The target was a head-tail joining protein from Jeongeupia, and the binder was a 91-residue minibinder with four helices.

Target sequence: MGSPADRHLYGSLRSLLRTFGEPAVLDDGTVIRVLFDAPVKLEGLPGGISLVDNLPTARYRLADLPAGTTTLHRRLITLRGQTWLVANVEPGDDGTERAQLGVRS

Starting binder sequence: YNIYELAKKILELADELKEILEKEKKGKKGDKEEEKAAEEIKKNISLLDKLLKKSPDRDEEIDKEFRAKLKRFKEYLDNNDYDEFLKSINQ

Structure prediction before any mutation:
């Protein structure tokens, strides 16, 4: 009975964004839910293990993007009261896209 | 781990907890199964809370609400209020 549906959490990606995500406003005014992930600073770890400050990221469902939009690469999004440039994107194999968020100048 | 991976794992474990509780309604007494699942969820909640705490400079009101939600989930699980936990996490 465990066919290709891995975990049944009702399209778990949608539930994940509903539960843990937050709203982001696209540059056309569309609101989607994203999972915001700020870089973790592991200060004081001996042995030289550290996370260098990477860009924050936003992950979202491609299905939530407005019609005609297949990626947010090089677009602006507003979340956490700030407008970010989607500097890089990495598609997931789960129907998501992970955007690295840069500051705009 | 990042926030996405921890959040995803928490939801997967919540699914497992839900299945365990449904089996118990059919008379199978396996208290240790749901307790094990709850402990794993609390572990991942603690890791997620630690990640949020280590990146505070972008966490104004939103991260504060996020961390309050995690605390509520943990309180439900600590009190064995599994039905309330499952309702709360599914929003």

The site on the target combined a helix bearing L16, T19 and F20, strand residues including L35, F36 and D37, and loops carrying the charged R80 and D94. All structures and binding effects described here came from computation, and none was measured.

The first candidate combined I3L and Y4W in helix 1 with P56R in the loop after helix 2. Binder I3 had touched target L35 and D37, Y4 had lain against L16, L35 and R59 while hydrogen-bonding to D94, and binder P56 had no lasting partner. The variant was predicted to bind more tightly than the start and became the running best. L3 kept only D37, while W4 gave up the hydrogen bond but added target L13 and T96. Farther along, helix 1 engaged target Y10. The larger ring probably filled a hydrophobic patch better, although it was not tested alone.

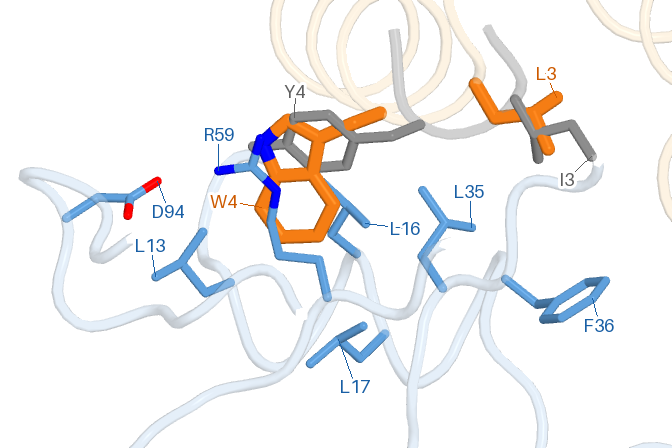
Y4W and I3L near target L13, L16, L35 and R59, with old side chains gray, new ones orange and target residues blue. Throughout, dashed lines are the polar contacts of just the one model drawn; a bond that most other predictions lack is treated as absent in the text.

Next came E16F in helix 1, D59M in the loop and N90H in helix 4. E16 had no steady contact, D59 rested against target R80, and N90 touched target Y10 and bonded through its backbone to R18. The prediction classed this mutant as affinity-reducing. M59 left R80, H90 only grazed R18, and the binder shifted, losing contacts with Y10. Removing a negative charge beside an arginine may have contributed.

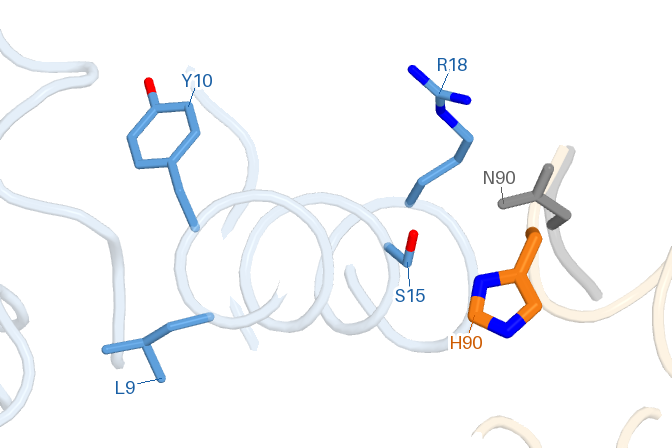
N90H beside target Y10, S15 and R18.

E16V and N90D revisited two of those positions, together with F66S in helix 3, where the phenylalanine had leaned on target F20. Should these be adopted, the prediction ran, the target would be held more weakly. D90 kept the backbone bond to R18, but S66 scarcely reached F20, and binder I10 lost it too. Serine was plausibly too small and polar to cover that ring.

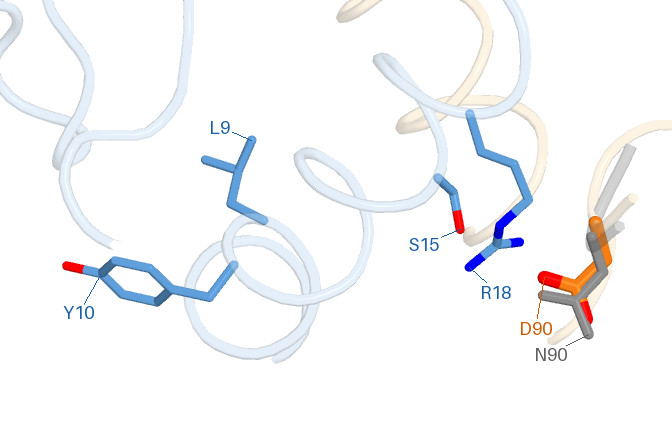
N90D beside target Y10, S15 and R18.

Q91R changed the binder's C-terminal residue, whose backbone had bonded to target R18. With it present, the binder's hold was expected to stay about the same, and it was not kept. R91 only brushed R18, suggesting that the bond mattered little.

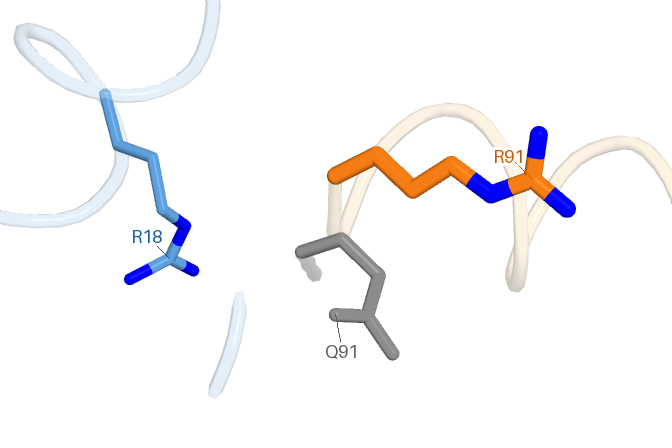
Q91R with target R18.

Another candidate joined E19A, at a helix 1 position without steady contacts, to I62L and D63I in helix 3. I62 had lain against target E22 and R80, and D63 had formed a salt bridge with R80. The modelled complex was less tight than the running best. The binder moved: L62 met target F36 and D37, I63 found no partner, and binder I10 and L11 left F20. New salt bridges elsewhere apparently did not make up for the losses at R80 and F20.

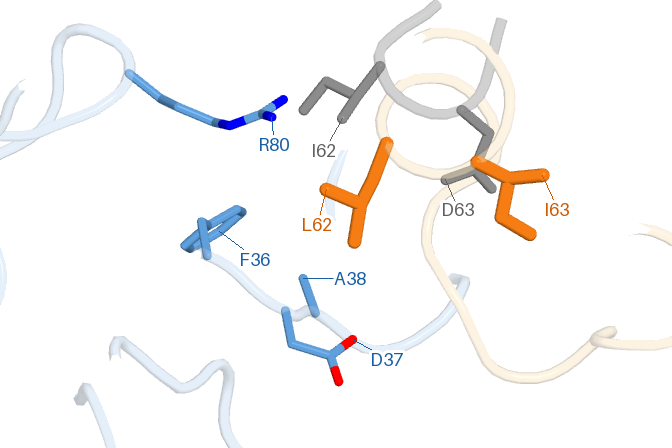
I62L and D63I near target F36, D37 and R80, with the old binder laid onto the new pose.

L3I, K18E and E19K all fell in helix 1, where L3 touched target D37, K18 touched target Y10 and E19 had no regular partner. The computed effect was a reduction in affinity. I3 regained target L35 and K19 grazed H8, but E18 lost Y10, and binder D15 lost its bonds to the target backbone. Those losses may have outweighed the added packing.

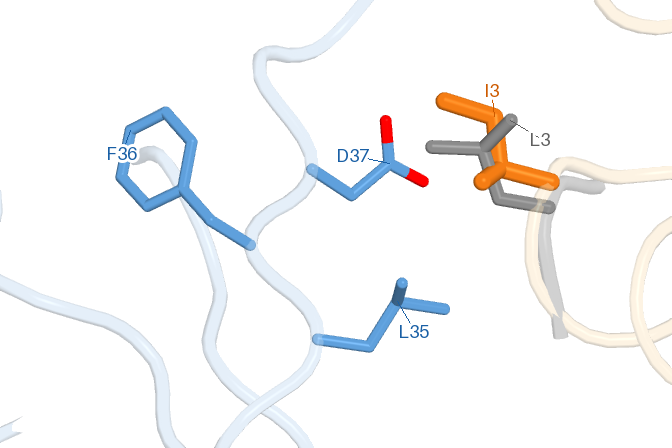
L3I beside target L35, F36 and D37.

Q91H returned to the terminal glutamine and its backbone bond to target R18. With histidine there, the target was predicted to be held about equally tightly, so the running best stood. The bond survived, as a main-chain interaction often can when the side chain changes.

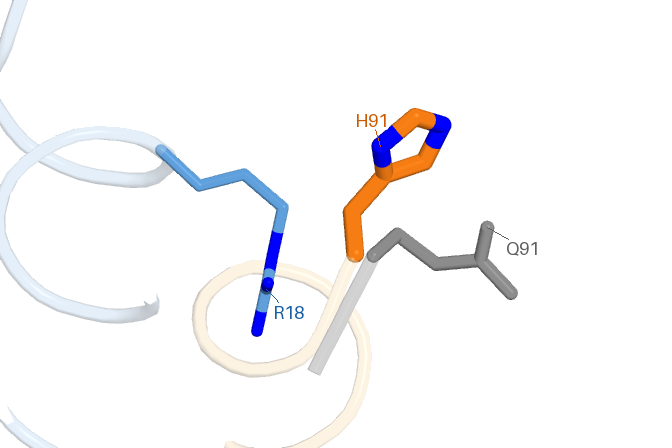
Q91H with target R18.

Q91F replaced the same R18-bonded glutamine with a nonpolar ring. The modelled hold remained much as it was, and glutamine stayed. F91 lost the bond and skimmed target S15, while binder N90 moved its packing from Y10 to R18. The terminus seemed to tolerate very different side chains.

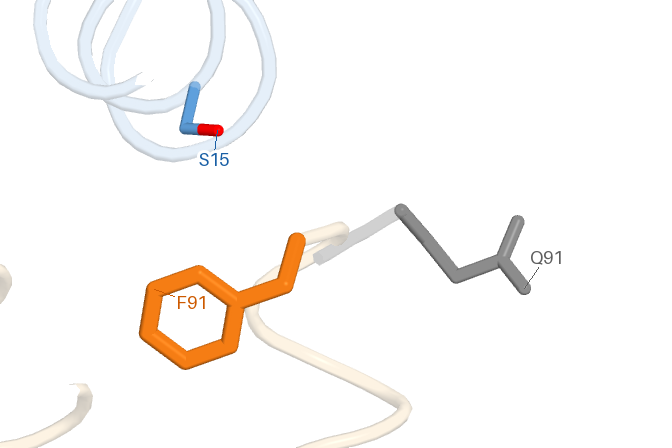
Q91F near target S15, with the old binder laid onto the new pose.

W4Y was then combined with K18R and, in helix 4, L86Q. W4 had occupied the patch around target L16 and L35, while K18 and L86 both touched target Y10. This variant was predicted to bind less tightly than the running best. Y4 recovered the hydrogen bond to target D94 but lost T96, and neither R18 nor Q86 of the binder held Y10. This fitted a preference for tryptophan, though the losses at Y10 offered another explanation.

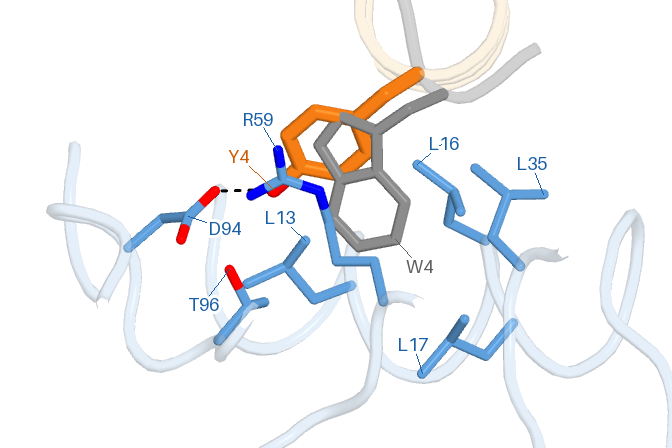
W4Y among target L13, L16, L35, R59, D94 and T96.

L3I appeared again, with A14I in helix 1 and D57Q in the loop. The old residues had touched target D37, Y10 and F36, respectively. The prediction placed this mutant among those that reduced affinity. I3 again added target L35, but I14 lost Y10, and Q57 made only glancing contact with A38 and P39. Either the extra bulk at 14 or the lost charge at 57 could have been responsible.

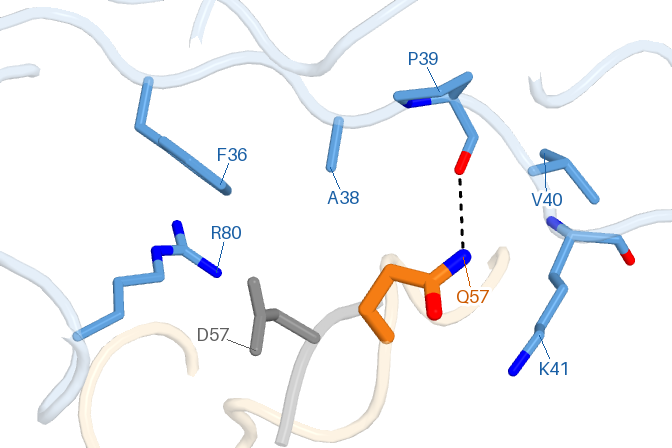
D57Q near target F36, A38, P39 and R80.

D57E, D63T and K69Y altered the loop and helix 3. D57 had rested on target F36, D63 had paired with target R80, and K69 had touched target T19 and bonded to its backbone. Were these adopted, the target was expected to be held far more weakly. No reliable binding arrangement emerged, so there were no new contacts to interpret. Removing the salt bridge and the lysine's hydrogen bond together was a plausible cause.

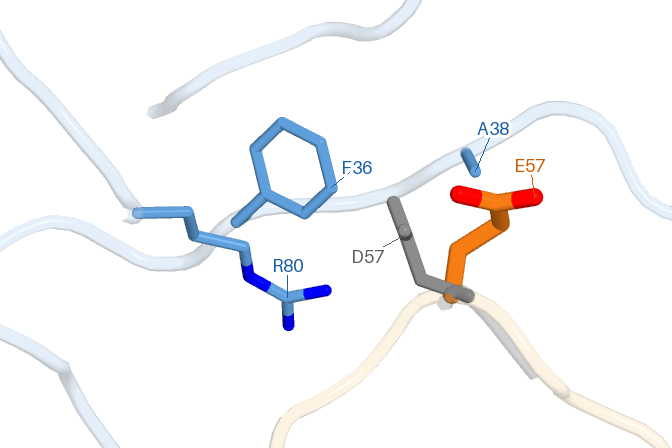
D57E with target F36, A38 and R80.

D15E, K54E and F73L were spread over helices 1, 2 and 3. D15 had bonded to the backbone of target Y10 and G11, K54 had grazed target V40, and F73 had lain against target T19. With these present, the binder's hold was predicted to loosen. E15 only brushed target H8, and E54 and L73 had no lasting contacts. Glutamate may have been too long for the backbone bonds, and leucine too short to reach T19.

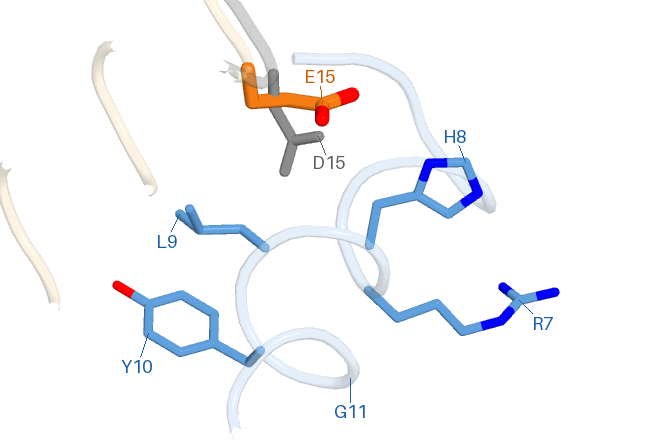
D15E beside target H8, Y10 and G11.

R58L replaced a loop arginine that had no steady partner in the running best. The modelled complex was about as tight as before, and the substitution was not carried forward. L58 settled against target F36 and A38, but binder L11 and D15 lost Y10, so gain and loss may have cancelled.

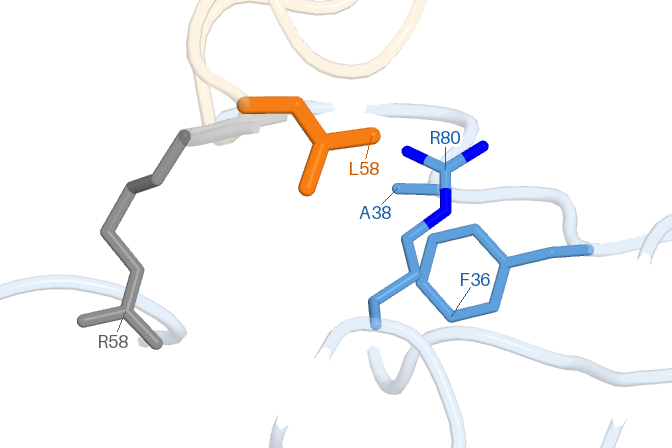
R58L near target F36, A38 and R80, with the old binder laid onto the new pose.

E60D shortened an acidic loop residue that had made no consistent contact. It was computed to enhance affinity and became the running best. D60 formed a salt bridge with target R80, and binder K8 gained one with target D94, although K69 stopped packing against T19. Since the charge was unchanged and the substitution stood alone, geometry was the likely reason: the shorter side chain presumably placed its carboxylate better for R80.

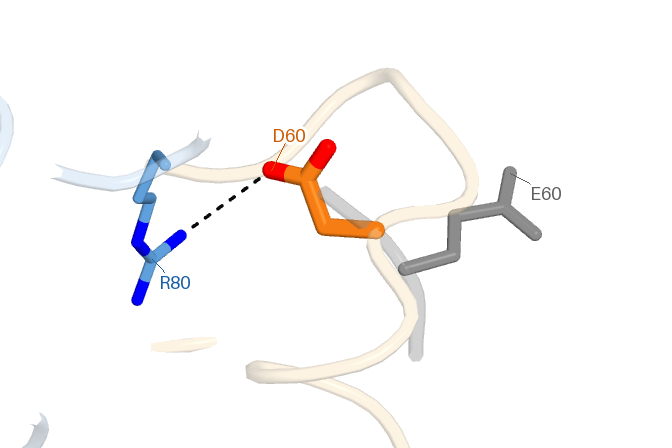
E60D with target R80.

Onto that design went K54Q, F66I and N90L. K54 had skimmed target V40 and K41, F66 had pressed on target F20, and the backbone of N90 had bonded to target R18. With these adopted, the target was predicted to be held more tightly, and this became the running best. Q54 still grazed V40, I66 kept F20, and the backbone of L90 bonded to target S15 instead. Binder R56 also gained contact with target A38. No single substitution could be credited, but isoleucine seemed to supply the hydrophobic cover that serine had lacked.

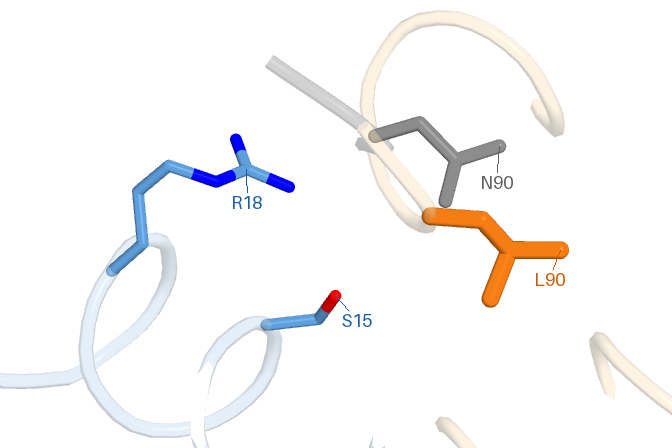
N90L beside target S15 and R18.

R56K, D60E and Q91K followed. Binder R56 now lay against target A38 and bonded to the backbone of N54, D60 paired with target R80, and Q91 retained its backbone bond to target R18. The binder's hold was expected to loosen greatly. K91 kept its bond, but K56 and E60 both disengaged, binder S55 lost its bond to A38, and D57 lost a salt bridge with R80. Both loop substitutions preserved charge, which suggested that side-chain shape and reach mattered here.

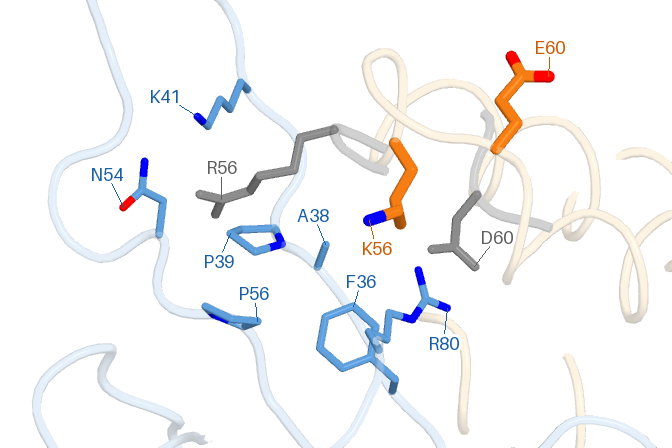
R56K and D60E near target A38, N54 and R80.

L48I altered a helix 2 leucine that sat against target F20. The variant was predicted to bind less tightly than the running best. I48 still touched F20, but binder L3 lost target D37 and D60 lost its salt bridge with R80. The local contacts did not explain the result, though branching nearer the backbone may have nudged the helices.

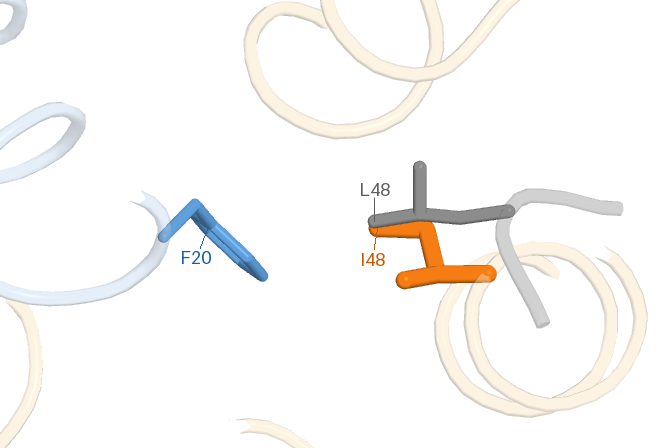
L48I with target F20.

R56P, I62Q and F73W were tried together. On the target, binder R56 had engaged A38 and N54, I62 had touched E22 and R80, and F73 had touched T19. This mutant was predicted to reduce affinity. W73 added target F20, but Q62 kept only E22, the proline made no steady contact, and binder S55 lost its bond to A38. A less firmly attached loop probably cost more than the larger ring supplied.

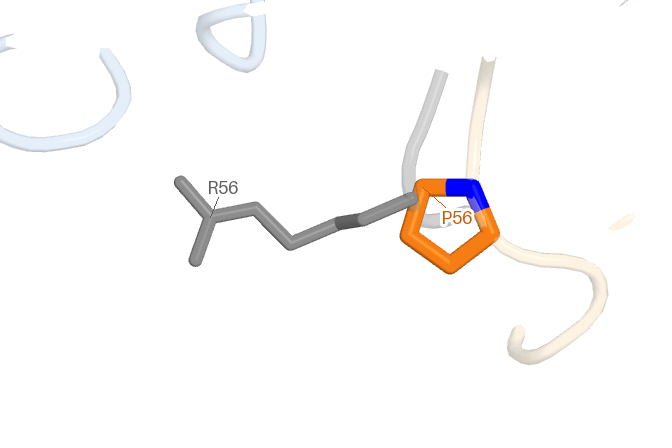
R56P, with the old binder laid onto the new pose and no target residue close enough to draw.

A7R in helix 1 was combined with L48F and R56K. A7 had nestled against target L16 and F20, L48 against F20, and R56 against A38 while bonding to N54. Should these be adopted, the target was expected to be held far more weakly. Binder R7 left L16, touched F20 and L35, and formed a salt bridge with target D37. F48 stayed on F20, but K56 disengaged, W4 lost target L13 and T96, and K8 lost D94. The long arginine may have displaced helix 1, although R56K, present in an earlier large decline, could also have contributed.

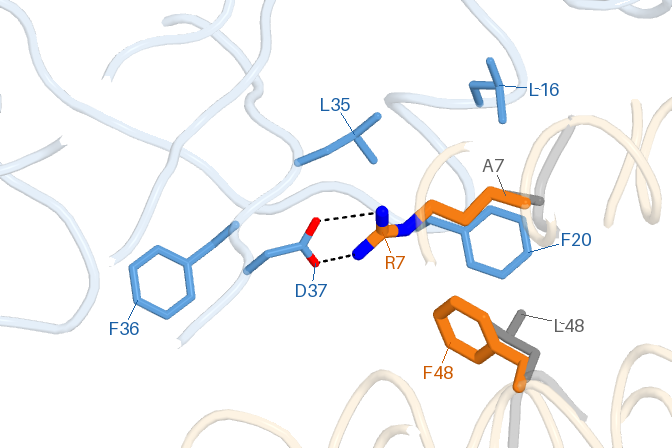
A7R and L48F among target L16, F20, L35 and D37.

The overall best design therefore carried I3L, Y4W, K54Q, P56R, E60D, F66I and N90L. It was predicted to bind far better than the start, with a confidently modelled interface.

Final binder sequence: YNLWELAKKILELADELKEILEKEKKGKKGDKEEEKAAEEIKKNISLLDKLLKQSRDRDDEIDKEIRAKLKRFKEYLDNNDYDEFLKSILQ

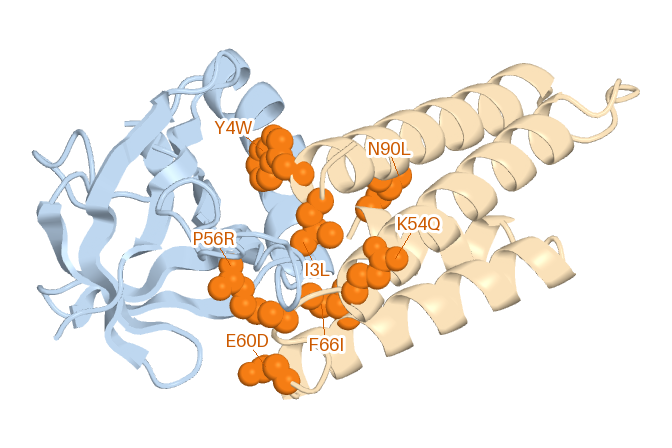
The whole final complex, with the target pale blue, the binder pale orange and side chains that differ from the start as orange spheres.

The predictions favored a hydrophobic center edged by well-placed polar contacts. In the binder, that meant tryptophan at 4 for the patch around target L13, L16 and L35, a small alanine at 7, and leucine at 48 with a nonpolar residue such as isoleucine at 66 against target F20. At the edge, they favored arginine at 56 for target A38 and N54, aspartates at 57, 60 and 63 with isoleucine at 62 around target R80, and binder K69 and F73 beside target T19. Of these preferences, only those at 48 and 60 were isolated by single substitutions. Position 91 tolerated varied side chains, and 58 accepted leucine. The predictions generally disfavored candidates that crowded position 7, put a small polar residue at 66 or stripped acids from around R80, and even conservative swaps, such as isoleucine at 48 or glutamate at 60, gave weaker predicted binding.